The starting design was a 64-residue minibinder that laid two helices against a largely helical face of its target, a bacterial PIN domain-containing protein.

Target sequence: MGLDLKPGDIIFLDTAPFIYFFKKHPEYFPALELFFNNLYETGAQAITSIITYIELTTHPARSGKHQLVRKYRDYLSHSENISLFPLNMDIADYVVDIRAKYHFKTPDAIQIGTAISCGADCIITNDKSWRRCEAIGVVLVEDL

Starting binder: RSVKRGSAEYQMMKFFGEEIKEFMAQQGVNMDGDVEDLSDEELDEMEQAMDAFFQAVDDDDDDQ

Predicted complex (target, then binder):
Amino acid sequence: MGLDLKPGDIIFLDTAPFIYFFKKHPEYFPALELFFNNLYETGAQAITSIITYIELTTHPARSGKHQLVRKYRDYLSHSENISLFPLNMDIADYVVDIRAKYHFKTPDAIQIGTAISCGADCIITNDKSWRRCEAIGVVLVEDL
Amino acid sequence: RSVKRGSAEYQMMKFFGEEIKEFMAQQGVNMDGDVEDLSDEELDEMEQAMDAFFQAVDDDDDDQ
Repeated sequence: MGLDLKPGDIIFLDTAPFIYFFKKHPEYFPALELFFNNLYETGAQAITSIITYIELTTHPARSGKHQLVRKYRDYLSHSENISLFPLNMDIADYVVDIRAKYHFKTPDAIQIGTAISCGADCIITNDKSWRRCEAIGVVLVEDL
Repeated sequence: RSVKRGSAEYQMMKFFGEEIKEFMAQQGVNMDGDVEDLSDEELDEMEQAMDAFFQAVDDDDDDQ
């Protein structure tokens, strides 16, 4: 039935939860709608990294939709209960450790390293392979 | 179902409202005013347009 959010919770979102919510994925949208509404109701926080920004905006940018790219950036950065964290050296140190220990590709390690560095209580992703990371709890979208 | 004015979908409408209105205008529908000022009927119409808009975002539009 989804996560039981409370004030002060910090949840890291991979890219897929945003895509599934925006596009109303036929299987996963109901749980994600509940999750996002619960953020606003409880005051819990969602965080994400520059990888999500890049992945959401590459196609609009290729199509010349510069206003839409800016709106994705604003949504991730300025939504009341959503924050975007840019890569910095402190986060990069976590990314190195995650890659070295668990052998993730760099984009995945940036997502995971950002989540850990910024204090997320868990990660939501569609990628089952992230469960091999023992440093942070991983919740699959399918299990929400 | 109607869009709730405190919901995550409502928040998306506020952030992407200009792009959704532009999409609606391409379909012959003009929506005036800020999202906060729309009637419930107008919000429902805009939500349907928002669904179509985000479905179209990843379509290959270099065919244009």

Every structure and outcome described here was computed, and none was measured in an assay.

On binder helix 1, A8, M12, F15 and F16 covered an aromatic-rich stretch of the target that included F21, F22, F36, Y40, Y72 and Y75. Helix 2 added F53 and V57 against target L68, and F54 against target F22 and Y72. Around this core, acidic binder side chains paired with the target's K23, K24, K65 and K71. Each variant was made from the best design so far, the incumbent, and compared with it.

R1M with Q55V scored level with the starting design, and neither mutation was kept. Binder position 1, in a loop, had no stable contact either way. On helix 2, Q55 had hydrogen-bonded to the backbone of target K23, whereas valine only grazed that residue, so the bond appeared dispensable.

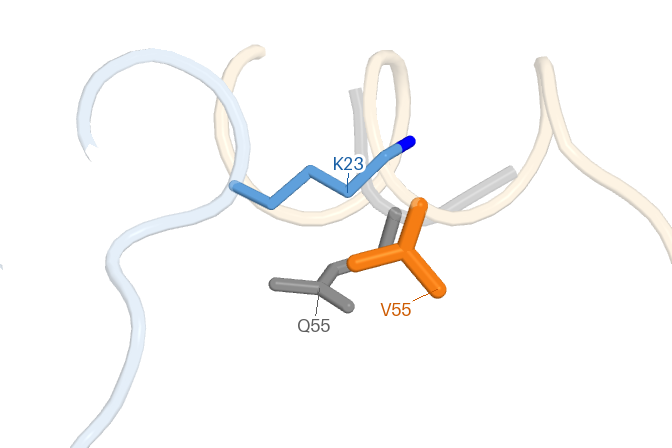
Q55V beside target K23, with the old side chain in gray, the new one in orange and the target in blue. The close-ups each come from a single predicted structure, whose polar contacts are dashed; the description keeps to bonds found in a majority of the models.

F15D with E19I was predicted to weaken binding greatly. On helix 1, F15 had rested against target D74, Y75, H78 and S79, while E19 formed a salt bridge with target K71. The variant could not be placed reliably. Losing either the ring or the ion pair could have been responsible.

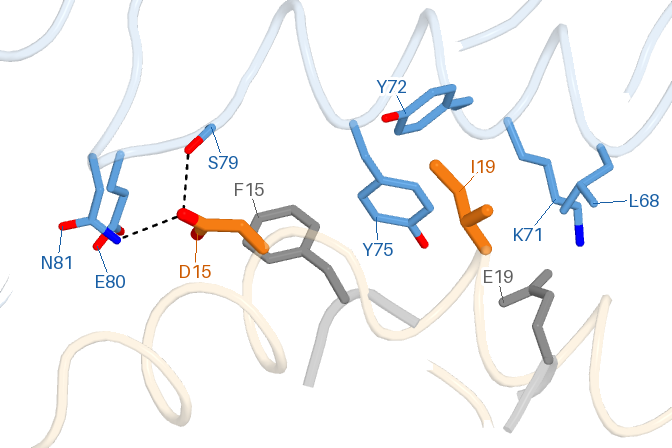
F15D and E19I near target L68, K71, Y75 and S79.

E36D with D51S left predicted binding essentially unchanged, and the incumbent stayed. Binder loop position 36 made no lasting contact before or after. D51, on helix 2, had formed a salt bridge with target K24, which serine merely brushed. That lysine also paired with binder E47, which may have cushioned the loss.

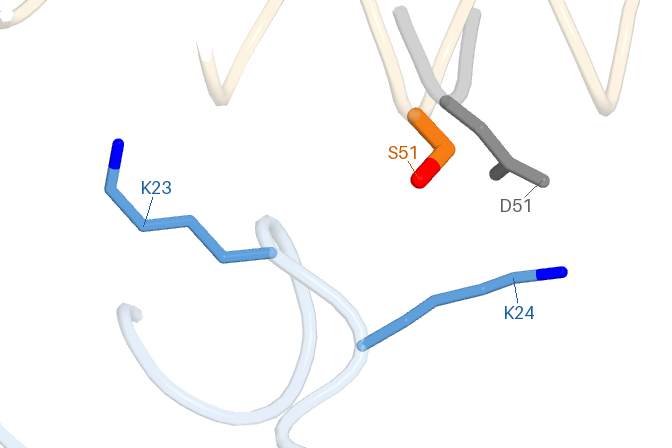
D51S next to target K23 and K24.

D60E scored about the same as the incumbent and was not retained. Lengthening this acidic loop residue exchanged a glancing contact with target H59 for one with target K65, and binder D58 settled against H59. Neither adjustment seemed to matter much.

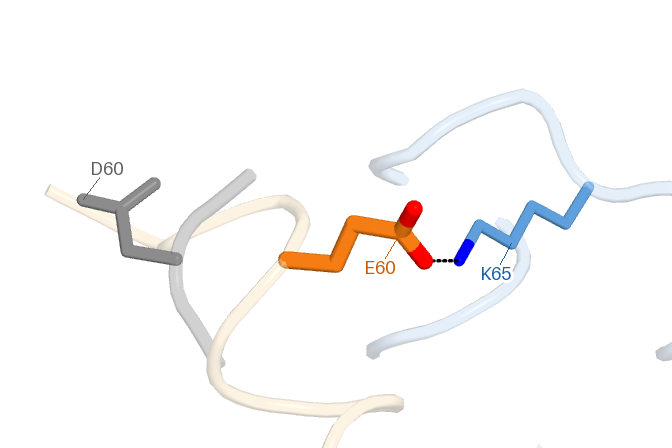
D60E near target K65, with the old binder laid onto the new pose.

F15H with F54Y gave a far poorer predicted binder, with no dependable pose. F15 had lain against target Y75 and its neighbours, and F54, on helix 2, against target F22 and Y72. Both replacements kept a ring but added polar atoms, which are costly to bury without a hydrogen-bond partner. Aromatic character alone was apparently insufficient at one or both sites.

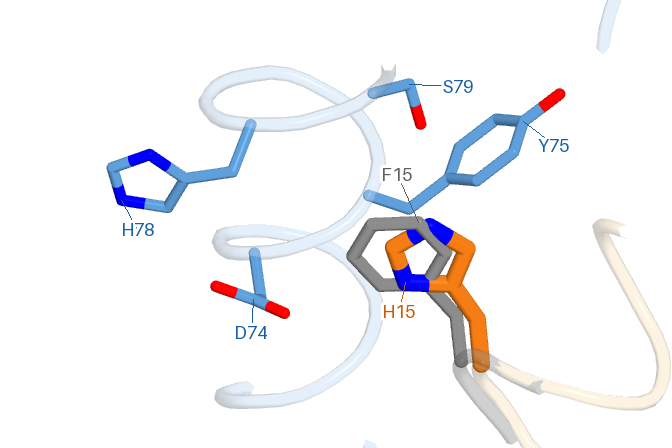
F15H among target D74, Y75, H78 and S79.

A8I with E9S scored far below the incumbent. Early in helix 1, A8 had nestled against target F21, F36 and Y40, and E9 had paired with target K24 while lying near the like-charged E33. No convincing complex emerged. Isoleucine may have been too bulky for the alanine's niche, although the serine's effect could not be separated out.

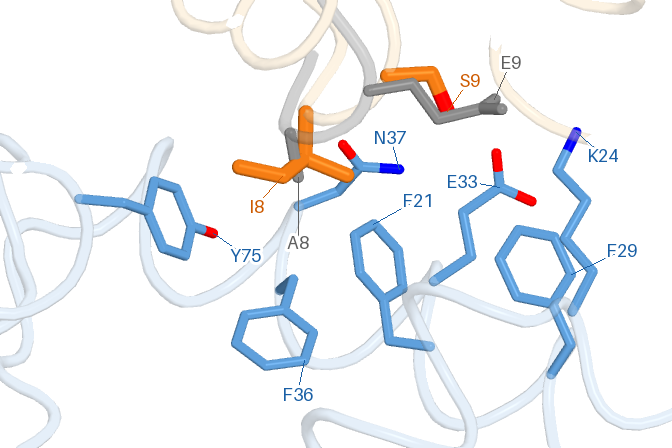
A8I and E9S with target F21, K24, E33, F36 and N37.

R1H with V57A was predicted to weaken binding. The histidine only skimmed target E33. On helix 2, V57 had leaned on target L68 and made a backbone hydrogen bond to H59, whereas alanine scarcely reached target H59, K65 and L68. Binder F54 also lost its backbone hydrogen bond to target K23. Reduced packing at position 57 seemed the likelier cause, though it was not tested alone.

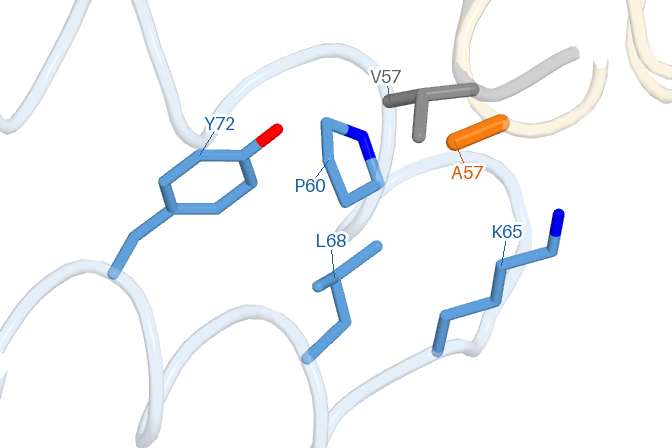
V57A facing target P60, K65, L68 and Y72.

F16D on its own scored far below the incumbent. This helix 1 phenylalanine had sat among target L68, K71, Y72 and Y75, and with aspartate there the binder had no well-defined position. The probable explanation was that a short, charged side chain both vacated a hydrophobic pocket and resisted burial in it, even with a lysine nearby.

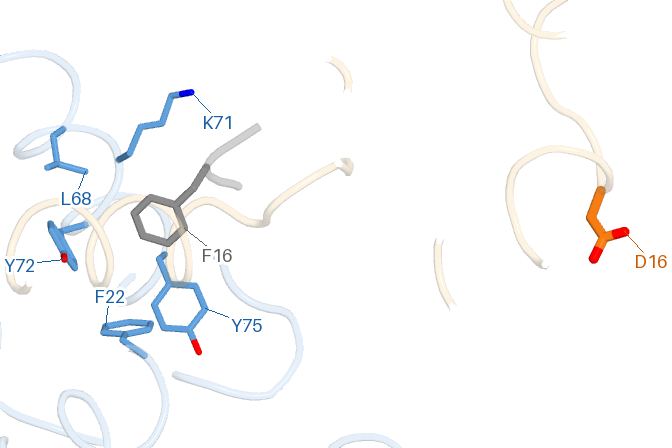
F16D among target F22, L68, K71, Y72 and Y75, with the variant laid onto the earlier design's pose.

F16N with D59N was a much poorer predicted binder and gave no trustworthy placement. Binder D59, in the loop after helix 2, had hardly met target H59, so suspicion fell mainly on position 16. On that reading, a neutral polar residue was no more able than aspartate to stand in for the ring.

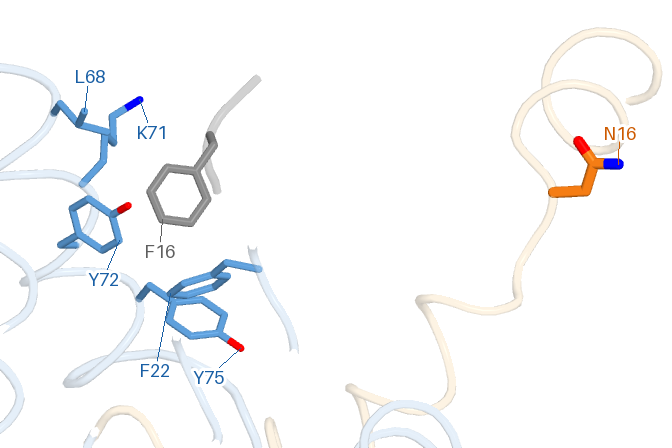
F16N with target F22, L68, K71, Y72 and Y75, the variant superposed on the earlier design's pose.

F16I with V57N was predicted to weaken binding sharply, and the pose became uncertain. Both original side chains had touched target L68. Isoleucine kept position 16 hydrophobic but lacked the ring's reach and flat face, while asparagine made position 57 polar. Either change could have disrupted the packing.

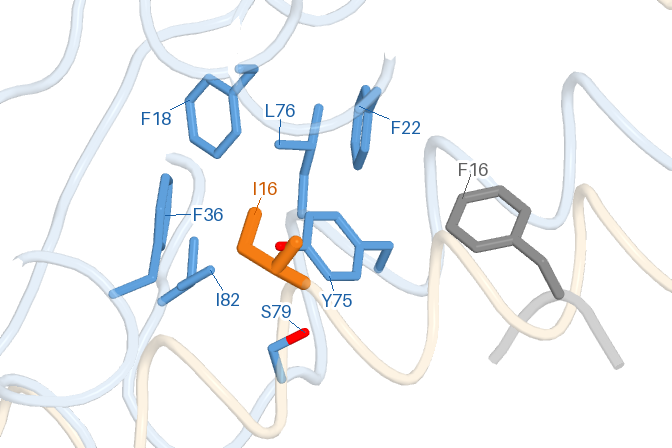
F16I with target F18, F22, F36, Y75 and L76, the variant laid onto the earlier design's pose.

R1W made no appreciable difference to predicted binding and was not carried forward. Like arginine, tryptophan found no persistent partner from the binder's N-terminus. A large hydrophobic group presumably offered little where nothing held it against the target.

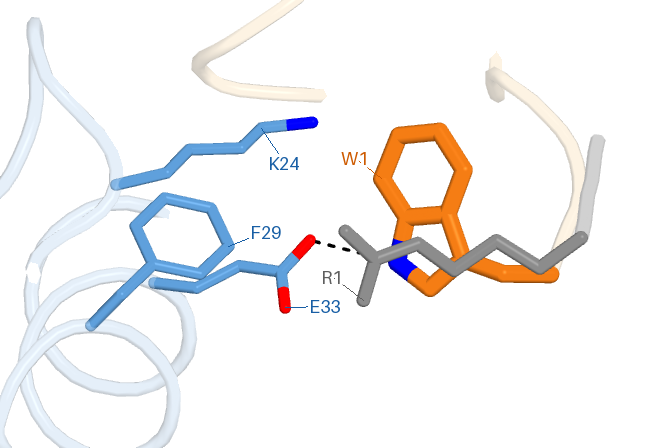
R1W shown with target K24, F29 and E33.

F15L with F54E scored far below the incumbent, leaving no reliable model of the complex. Leucine reduced the surface available to target Y75, and glutamate put a charge where the binder's ring had met target F22 and Y72. The charge looked the harsher change chemically, but the pairing left leucine's own effect unknown.

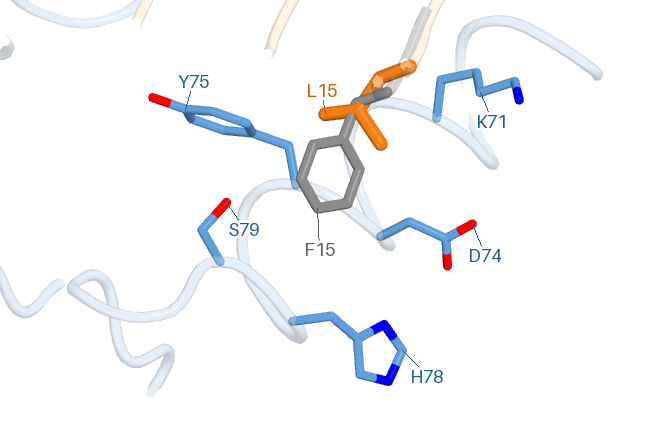
F15L beside target K71, D74, Y75, H78 and S79.

F54I with D58N produced a far poorer predicted binder whose position was unresolved. At the end of helix 2, D58 had formed a salt bridge with target K23, which asparagine could not reproduce. Isoleucine at binder position 54 may also have fitted poorly against target F22 and Y72, in keeping with the other variants that replaced this phenylalanine.

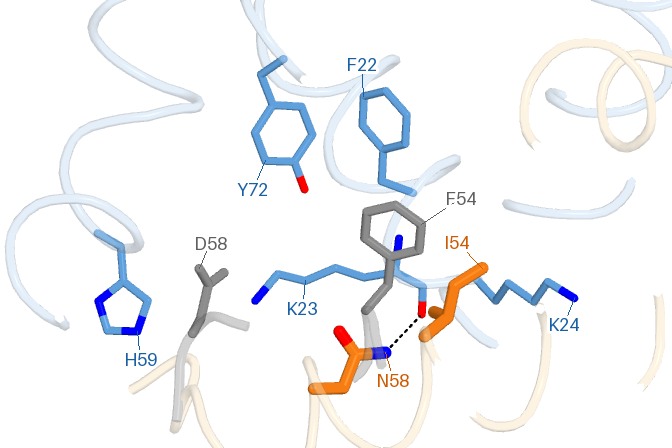
F54I and D58N near target F22, K23, H59 and Y72.

D58Q with D63Y was predicted to strengthen binding and became the incumbent. Glutamine gave up the salt bridge but lay along target K23, made a backbone hydrogen bond with it, and hydrogen-bonded to target Y72 and the backbone of L56. Its extra length, and an amide able to donate as well as accept, plausibly suited this site. In the binder's tail, Y63 reached target T15, A16 and I19, where aspartate had made no stable contact. Binder Q55, V57 and D59 gained packing against target K23, K65 and H59 respectively, while F54 lost its backbone bond to K23. This variant alone could not apportion the gain.

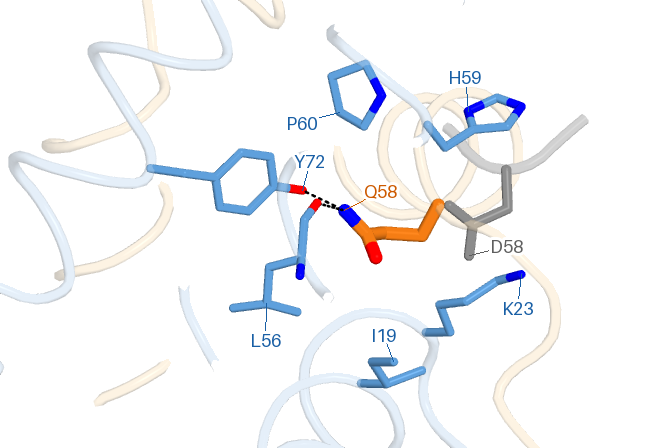
D58Q among target I19, K23, L56, H59 and Y72.

Q55R with Q58F scored far below the new incumbent and could not be positioned with confidence. Both glutamines had lain against target K23. Phenylalanine could not supply the side-chain hydrogen bonds to target L56 and Y72, and arginine would have brought positive charge close to target K23 and K24, so both may have hurt.

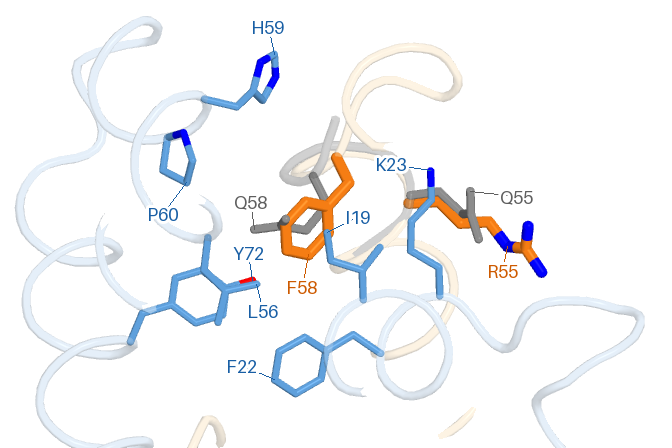
Q58F and Q55R with target K23, L56, H59 and Y72.

Y63D, a reversion, scored on a par with the incumbent, which therefore kept its tyrosine. The tail's contacts with target T15, A16 and I19 disappeared at little apparent cost. Because this variant differed from the starting design only by D58Q, it pointed to the glutamine as the main source of the earlier gain.

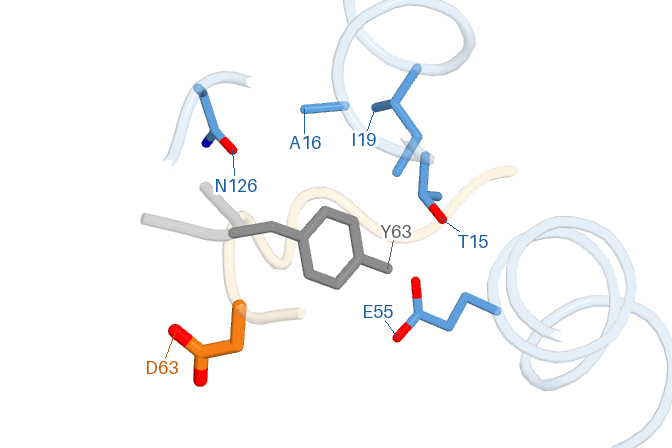
Y63D near target T15, A16 and I19.

M12L gave a better predicted binder and was carried forward. On helix 1, leucine touched the same target residues as methionine, F21, F22 and Y75, so the contacts did not explain the gain. A branched, less flexible side chain may simply have fitted this aromatic pocket more snugly.

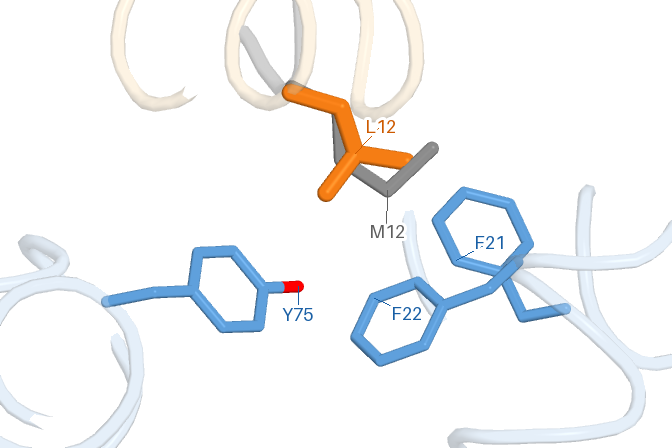
M12L against target F21, F22 and Y75.

E9V with D59G scored above the incumbent and replaced it. Valine surrendered the salt bridge to target K24, but removed the negative charge beside target E33 and made close contact with both E33 and F21. In the binder's loop, glycine exchanged packing against target H59 for a backbone hydrogen bond to K23, and binder F54 picked up contact with target Y72. Relief of repulsion, new packing and a more pliable loop could each have contributed. Since position 9 could do without its charge here, A8I became the likelier culprit in the earlier pairing with E9S.

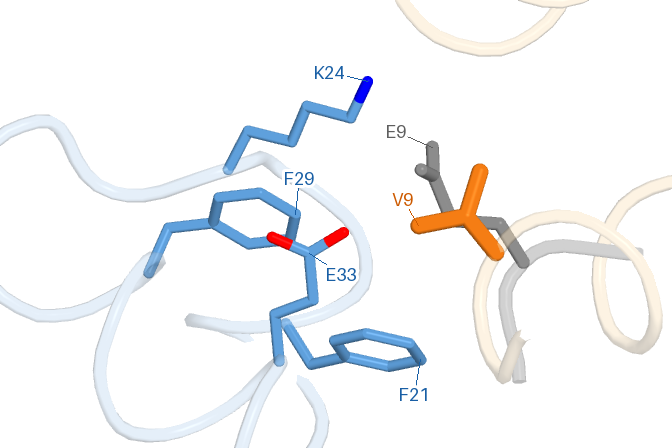
E9V beside target F21, K24, F29 and E33.

L12E was predicted to weaken binding severely and was discarded. Leucine had been seated against target F21, F22 and Y75, and with glutamate no credible pose remained. As methionine and leucine were both accommodated, the likely problem was burying a carboxylate among aromatic rings.

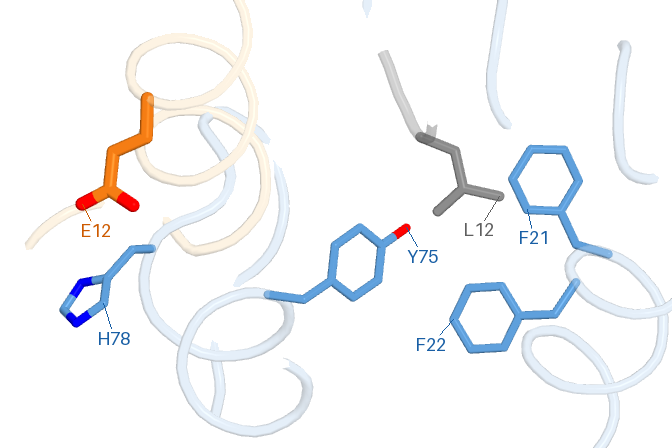
L12E with target F21, F22, Y75 and H78, the variant laid onto the earlier design's pose.

The best design overall carried E9V, M12L, D58Q, D59G and D63Y. It scored far above the starting design, and its interface was predicted with confidence.

Final binder: RSVKRGSAVYQLMKFFGEEIKEFMAQQGVNMDGDVEDLSDEELDEMEQAMDAFFQAVQGDDDYQ

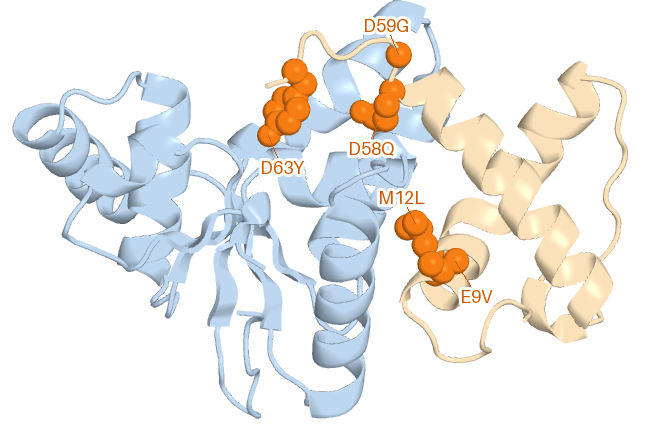
The whole final complex, with the target in pale blue, the binder in pale orange and the side chains that differ from the start as orange spheres.

Against this target, the predictions favored a hydrophobic core with well-placed polar groups at its rim. The clearest evidence was for leucine at binder position 12, against target F21, F22 and Y75, and phenylalanine at 16, among target L68, Y72 and Y75. Paired mutations also supported keeping the binder's F15, F54, V57 and small A8, though none was tested alone. At binder position 58 the preference was for glutamine, which reached target Y72 and the L56 backbone, and valine at 9 and glycine at 59 were favored together.

Binder positions 1, 36, 51, 60 and 63 tolerated change, and salt bridges to the target's K23 and K24 could be traded for packing or hydrogen bonds. What the predictions argued against was charged or polar side chains in the core, trimming its hydrophobic residues and, more tentatively, adding bulk at binder positions 8 and 58.